# Reshaping a minibinder for an Rrf2 regulator

The surface this binder covered was a mostly helical patch on an Rrf2 family transcriptional regulator from Geothrix. Prolines, a tyrosine and isoleucines supplied nonpolar surface, with positively charged side chains nearby.

Target sequence: MQHSELGIAPSRSIFHTPTRYALQVLVRLPSDGTYRLARCLAADLELPGPYLAKILQILSQCGILESHRGPAGGFRLNRAPEEITLKEVVVAMEGPEPFGDCLLGHHGGKDGCHCPIRPAWDVLQNQLTAFMAETTLQDLKVSHDLSSISDEPDRPDAVPV

Starting binder, 63 residues: PSAFEIFLEYFLEMMEDFDEEDIEEMEEFIRENEDEFEFYVDELMELDEDEFFFFIAEAYMQN

Backbone model:
């Protein structure tokens, strides 16, 4: 078996890969509560069926999606996109503390942490949390729709470096 | 049952609600790479369920 066959591409997301795809799934689900089949979503994202199905399972278990079996079934948003926050999705996919307690990865807890940068890190984490709590799936859908209008491969916010 | 067969059964139980085509696809992938997965069994069994699943599924996605 050849381990050198691993495809490695740089990632520029602060979230793990399943979380990124979860957001991409959610922006592609109809706002009117119409169901979509997992296979159709997997084809749109060019993901293997099992990979996407696990993401959908997690999102359903957390109450963000509703699933239904049968010929008209699939998955749909359980609430209007304006009612689903980025924070909910990130917590569902990453857990309740997605940025951790310490920038350096040390786990000391409140009583044991003497890190001099911890107060500044706490301020940044609070700002990130507030941003995620204020950003809705509707906001993400608007951003997604704008990038689709500008045609691929460019992104609206891409900056030459 | 061997450690590999126990590992495979554990993974396939996570897929019990998946489409049969998806289940067969993943089982075939794991069996085709049995020696590699058997080599990593101890490390993989230390992951939580979601991490375990996505590690295997991402390996599949890259092959």
């Amino acid at each position: 078996m050849q381990h050198s066959e691993l495809g490695i591409a740089p990632s520029r997301s602060i979230f793990h890969t399943p979380t990124r795809y979860a957001l991409q799934v959610l922006v592609r689900l109809p706002s009117d509560g119409t169901y979509r089949l997992a296979r159709c979503l997997a084809a749109d994202l060019e993901l293997p069926g099992p990979y996407l199905a696990k993401i959908l399972q997690i999102l359903s278990q957390c109450g963000i999606l509703e699933s239904h079996r049968g010929p008209a079934g699939g998955f749909r948003l359980n609430r209007a996109p304006e009612e689903i926050t980025l924070k909910e999705v990130v917590v569902a996919m990453e857990g309740p503390e997605p940025f951790g307690d310490c920038l350096l990865g040390h786990h000391g807890g409140k009583d044991g942490c003497h890190c001099p940068i911890r107060p500044a890190w706490d301020v940044l984490q609070n700002q990130l949390t507030a941003f995620m709590a204020e950003t809705t799936l509707q906001d993400l859908k608007v951003s997604h729709d704008l990038s689709s209008i500008s045609d691929e491969p460019d992104r609206p916010d891409a900056v030459p470096v | 049952p061997s450690a590999f067969e126990i590992f495979l059964e554990y993974f396939l139980e996570m897929m019990e609600d998946f489409d049969e085509e998806d289940i067969e696809e993943m089982e075939e992938f794991i069996r085709e790479n049995e020696d590699e997965f058997e080599f990593y069994v101890d490390e993989l069994m230390e992951l939580d369920e979601d991490e375990f699943f996505f590690f295997i599924a991402e390996a599949y996605m890259q092959n």

The binder's third helix lay against the target's Pro48-to-Ile58 stretch, helped by the other two helices and the loop between them. A script made each variant by swapping residues in the best design so far, called the parent. All structures and binding effects here came from computation rather than measurement.

## Phe18→Glu/Asp22→Lys/Met61→Ala

Think of these swaps as a downgrade to predicted binding. Binder Phe18 had rested on the target's Pro50, Ala53 and Lys54, Asp22 on Gly49 and Pro50, and Met61 on Pro48. The variant had no reliable pose. Losing an aromatic ring or reversing a charge could each have hurt, but neither was tested alone.

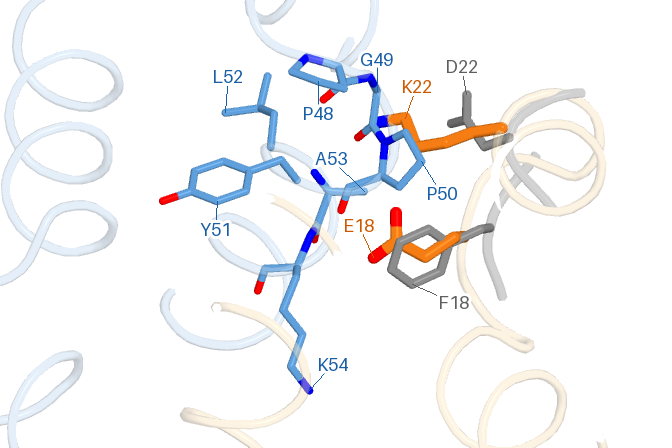
Phe18→Glu/Asp22→Lys overlaid on the parent's pose near target Pro50 and Lys54, with old side chains gray, new ones orange and target residues blue. The close-ups each come from a single predicted structure, whose polar contacts are dashed; the description keeps to bonds found in a majority of the models.

## Phe53→Ile/Phe55→Tyr

The predicted consequence of this pair was weakened binding, with no dependable placement on the target. Binder Phe53 had lain against the target's Pro50 and Lys54, while Phe55 had no stable contact. Branched isoleucine may have been a poor substitute for a flat ring there.

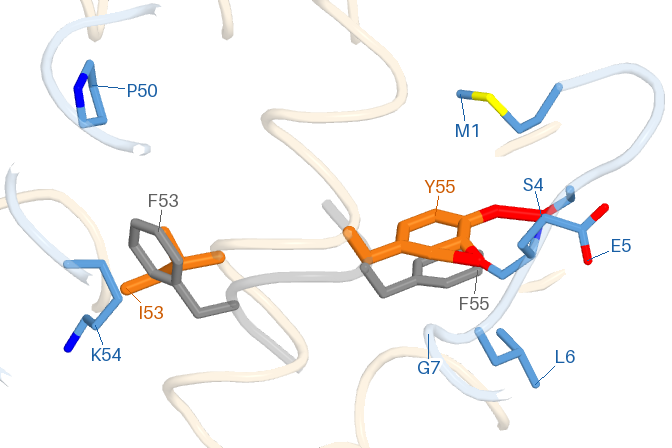
Phe53→Ile/Phe55→Tyr with target Leu6, Pro50 and Lys54.

## Asp19→Tyr

Relative to the parent, Asp19→Tyr left the modelled association about the same. Binder Asp19 had formed a salt bridge with target Arg39, which the uncharged tyrosine only grazed. That bridge apparently contributed little, and the parent was kept.

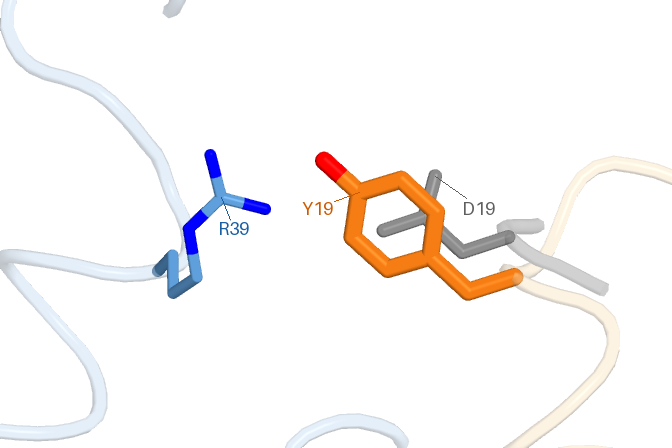
Asp19→Tyr beside target Arg39.

## Asp19→Glu/Tyr40→Leu/Met61→Ala/Asn63→Gln

The predicted affinity of this variant exceeded the parent's, and all four swaps were carried forward. Binder Glu19 gave up the bridge to target Arg39, and positions 40 and 63 made no lasting contact before or after. Ala61 still touched target Pro48, so a methyl group could reach it. No single swap could take the credit.

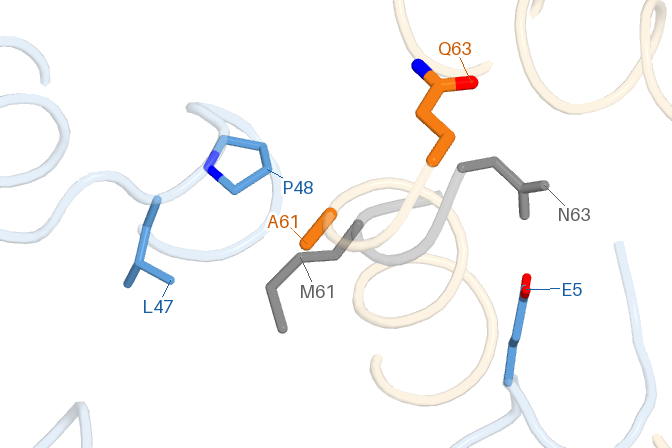
Met61→Ala/Asn63→Gln near target Leu47 and Pro48.

## Ala61→Leu

The verdict on Ala61→Leu was an impaired binder in the prediction. Alanine had sat against target Pro48, whereas leucine left the complex without a convincing pose. Because the longer, flexible methionine had also fitted here, leucine's branching seemed a likelier problem than size alone.

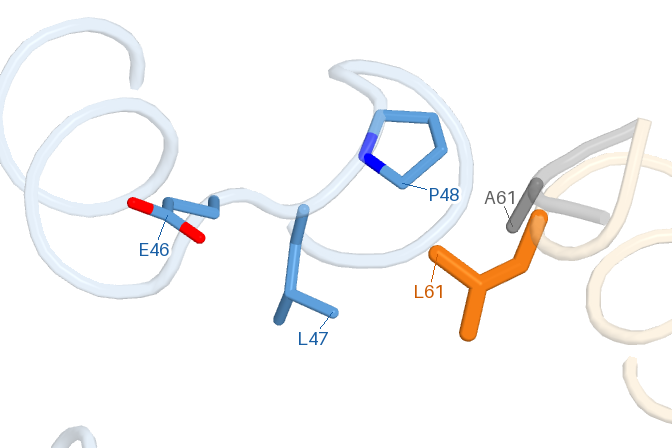
Ala61→Leu near target Glu46, Leu47 and Pro48.

## Asp22→Ser/Phe53→Asp

This pair amounted to a large downgrade in computed binding, and its pose was uncertain. Binder Asp22 and Phe53 had both touched target Pro50, along with Gly49 and Lys54 respectively. Putting a carboxylate where a ring had covered proline was plausibly costly, though the serine may have contributed.

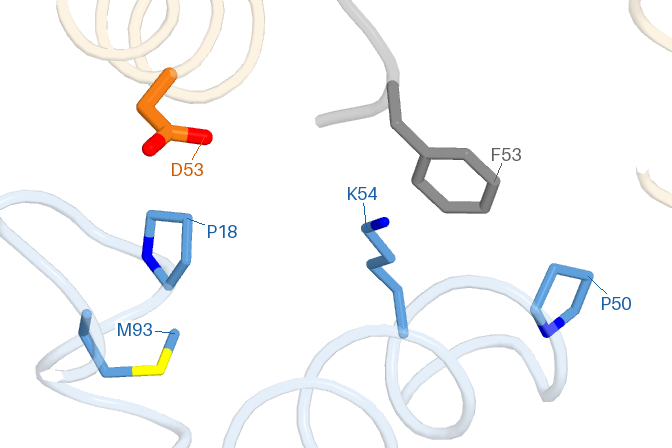
Phe53→Asp overlaid on the parent's pose near target Pro50 and Lys54.

## Tyr60→Met

Tyr60→Met resulted in strengthened predicted binding and became the parent. Tyrosine had touched only target Pro48, while methionine reached Pro50 too, perhaps because its flexible, nonpolar chain could follow both rings.

Other contacts adjusted. Binder Phe18 left target Pro50 and picked up Gln57, binder Glu25 met Pro50, and binder Ala61 gained target Tyr51.

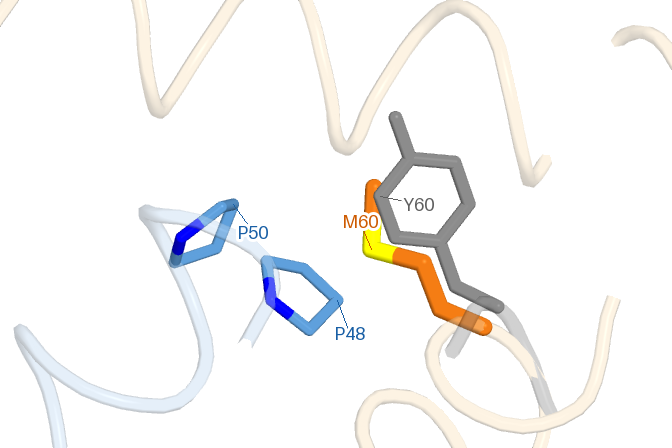
Tyr60→Met with target Pro48 and Pro50.

## Phe18→Ile/Ala57→Met

Compared with the parent, these swaps greatly weakened the modelled association. Binder Phe18 had covered the target's Ala53, Lys54 and Gln57, but isoleucine merely brushed Lys54. Binder Met57 kept alanine's contact with target Tyr51 and added Pro48.

The pose moved, however. Binder Phe53 gained target Tyr51 and Ala61 gained Ile8, while the second helix lost contacts from Asp22 to Gly49 and from Glu25 and Met26 to Pro50. The bulkier methionine may have levered the binder aside, or the missing ring may have let it slip.

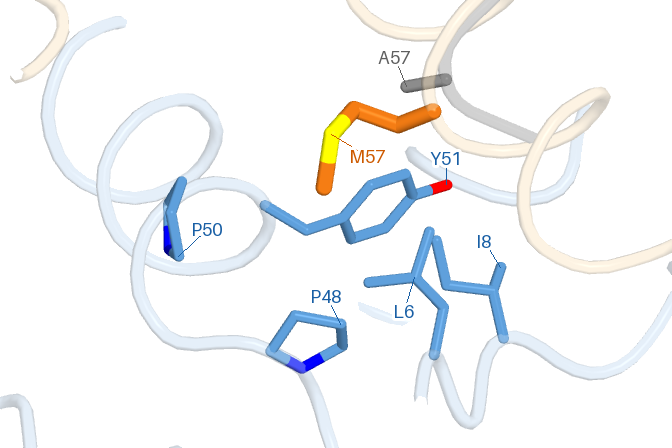
Ala57→Met near target Pro48 and Tyr51, with the parent overlaid on the variant's pose.

## Asp17→Glu/Glu25→Arg/Asp50→Gly

The affinity expected from this trio trailed the parent's by a wide margin, and no trustworthy pose emerged. Binder Asp17 had no steady partner, but Glu25 had touched target Pro50 and Asp50 had formed a salt bridge with target Lys54. Glycine removed that acid and might have loosened the helix, while arginine added positive charge near an already basic surface.

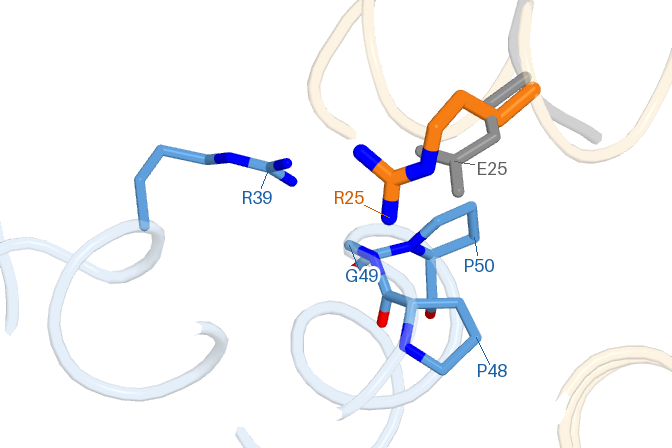
Glu25→Arg overlaid on the parent's pose near target Arg39 and Pro50.

## Glu13→Ser/Glu58→Asp

This variant was judged an improved binder by the prediction, and both swaps stayed. Binder Asp58 retained glutamate's hydrogen bond and packing with target Tyr51 but no longer touched Thr17. Position 13 remained off the interface, and binder Phe18 lost target Gln57. The shorter acid evidently sufficed for the hydrogen bond, though the contacts did not explain the gain.

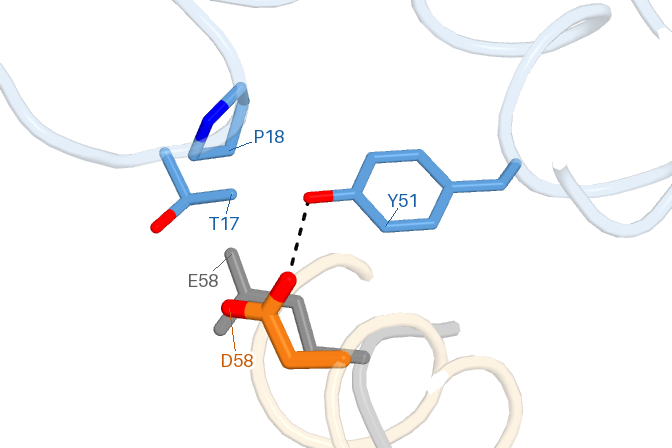
Glu58→Asp with target Thr17, Pro18 and Tyr51.

## Glu25→Phe/Met26→Phe/Phe53→Leu/Phe54→Tyr

Consider this set a steep downgrade to predicted binding, with no settled pose. Binder positions 25, 26 and 53 had all met target Pro50. Binder Phe54 had nestled among the target's Pro18, Tyr51, Lys54, Ile55, Ile58 and Met93. New rings could have crowded Pro50, and a hydroxyl might have suited Phe54's largely nonpolar site poorly, but these effects could not be separated.

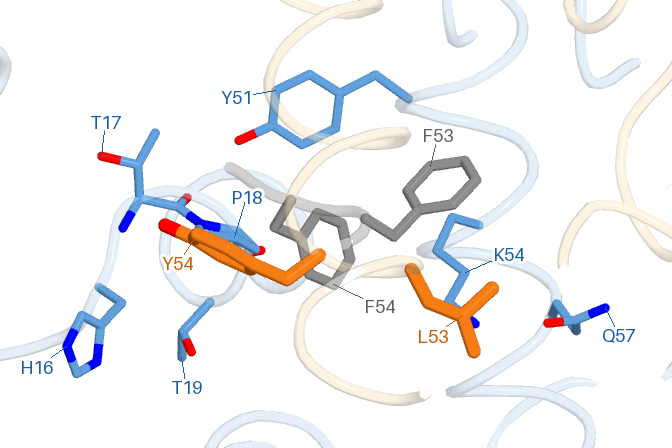
Phe53→Leu/Phe54→Tyr overlaid on the parent's pose near target Pro18, Tyr51 and Lys54.

## Ala3→Pro/Glu9→Gln/Ile30→Leu/Phe55→Tyr

The computed consequence was stronger binding, making this the next parent. None of the original residues had held a steady contact, and among their replacements only Tyr55 did, against target Leu6. Binder Glu21 also gained a salt bridge to target Arg39. Either contact might have helped. The result also suggested that Phe53→Ile had been the trouble when Tyr55 first appeared, although the parent had since changed.

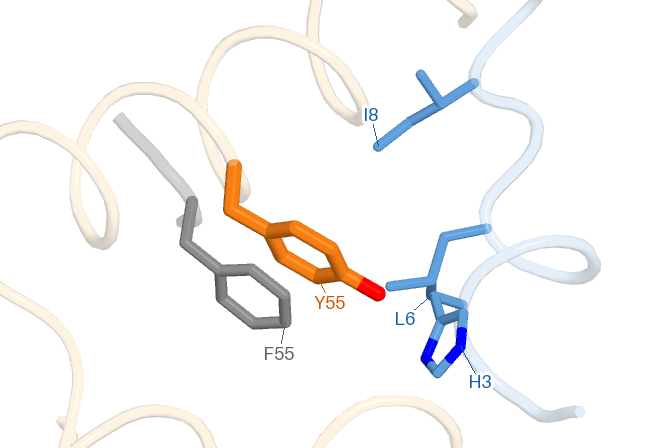
Phe55→Tyr near target His3, Leu6 and Ile8.

## Tyr10→Lys

Against the parent, Tyr10→Lys did not appreciably alter the predicted association. Neither side chain engaged the target from this spot in the first helix, which probably explained the tolerance. The swap was not kept.

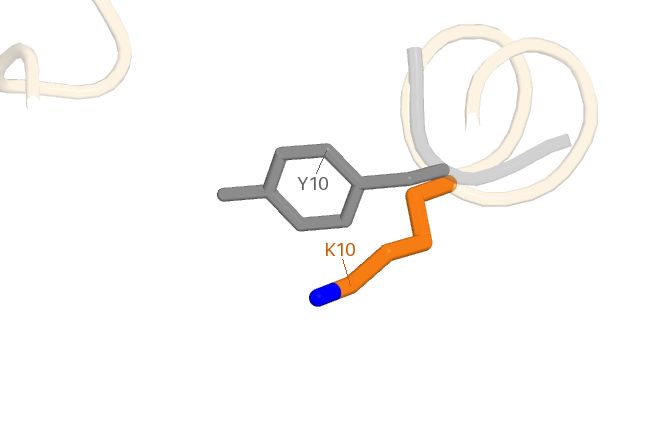
Tyr10→Lys, with no target residue close enough to draw.

## Glu28→Asn/Phe52→Gln

The modelled affinity of this variant fell far below the parent's. Neither position had a stable target contact before or after, yet the pose shifted and binder Phe54 lost target Met93. The effect was presumably indirect: Phe52 may have supported the binder's own packing, and asparagine favors helices less than glutamate does.

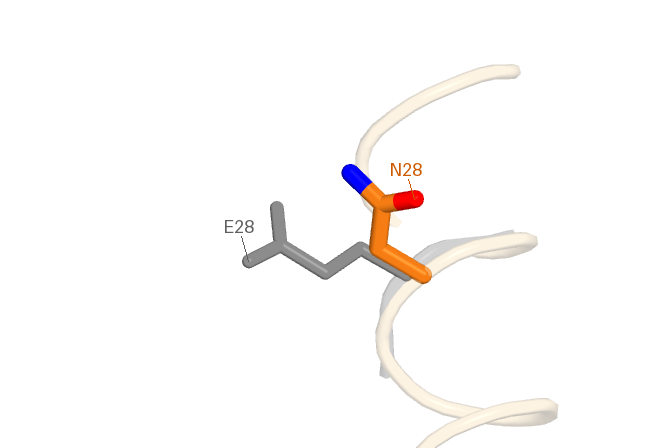
Glu28→Asn, with no target residue within drawing range.

## Val41→Ala/Glu49→Asp/Ile56→Val

The computed verdict here was an improved binder, and the three swaps were adopted. Each trimmed a side chain in the second or third helix, and none touched the target steadily in either form. Binder Glu21 lost its bridge to target Arg39, which again looked dispensable. The contacts offered no explanation for the improvement.

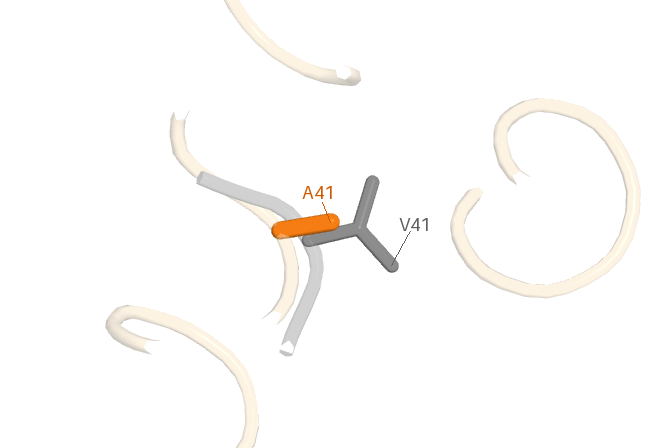
Val41→Ala, with no target residue near enough to show.

## Phe54→Ile/Asp58→His

Think of this pair as a major downgrade to expected binding. Binder Ile54 kept the target's Pro18, Tyr51 and Lys54 but lost Ile55, Ile58 and Met93. Binder His58 preserved the hydrogen bond and packing with target Tyr51 and added Thr17. Elsewhere, binder Asp50 gained packing against target Lys54, while binder Phe53 lost Pro50. The smaller residue's poorer reach at position 54 seemed the likeliest cause, though histidine was not ruled out.

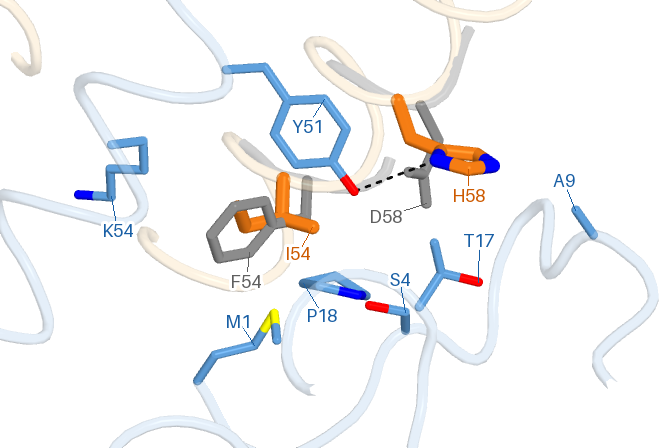
Phe54→Ile/Asp58→His with target Thr17, Pro18, Tyr51 and Lys54.

## The resulting design

The best design overall was the variant that added Val41→Ala/Glu49→Asp/Ile56→Val to the earlier accepted swaps. Its predicted binding was far better than the starting binder's, and its interface was modelled with confidence.

Final binder: PSPFEIFLQYFLSMMEDFEEEDIEEMEEFLRENEDEFEFLADELMELDDDEFFFYVADAMAQQ

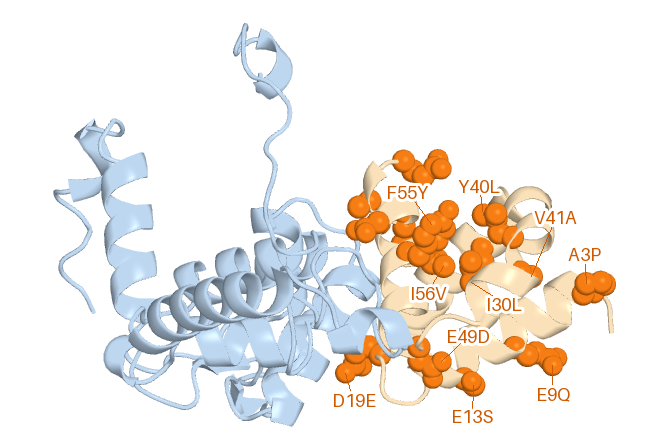
The whole final complex, with the target pale blue, the binder pale orange and side chains that differ from the start as orange spheres.

## What this target wants

The predictions favored nonpolar cover over the target's Pro48, Pro50, Tyr51 and neighboring helix face. Binder Phe54 made the broadest contact, reaching Ile55, Ile58 and Met93. Binder Phe53 covered target Pro50 and Lys54, and Phe18 covered target Ala53 and Lys54. Every variant replacing one of these phenylalanines fared worse, although always with other swaps present.

Near target Pro48 and Tyr51, the favored binder residues were flexible methionine at 60 and small alanines at 57 and 61. The clearest evidence came from single swaps: Met60 outdid tyrosine, and Ala61 outdid leucine. Binder Asp22, Glu25 and Met26 completed the cover around target Pro50.

The retained polar links were binder Asp50's salt bridge to target Lys54 and binder Asp58's hydrogen bond to target Tyr51. A bridge to target Arg39 appeared optional.

On these predictions, a designer should avoid shrinking the interface phenylalanines or making them polar, putting leucine at 61, and adding bulk or positive charge around target Pro50. Positions away from the interface also deserve care, since changes there accompanied both a predicted gain and a large predicted loss.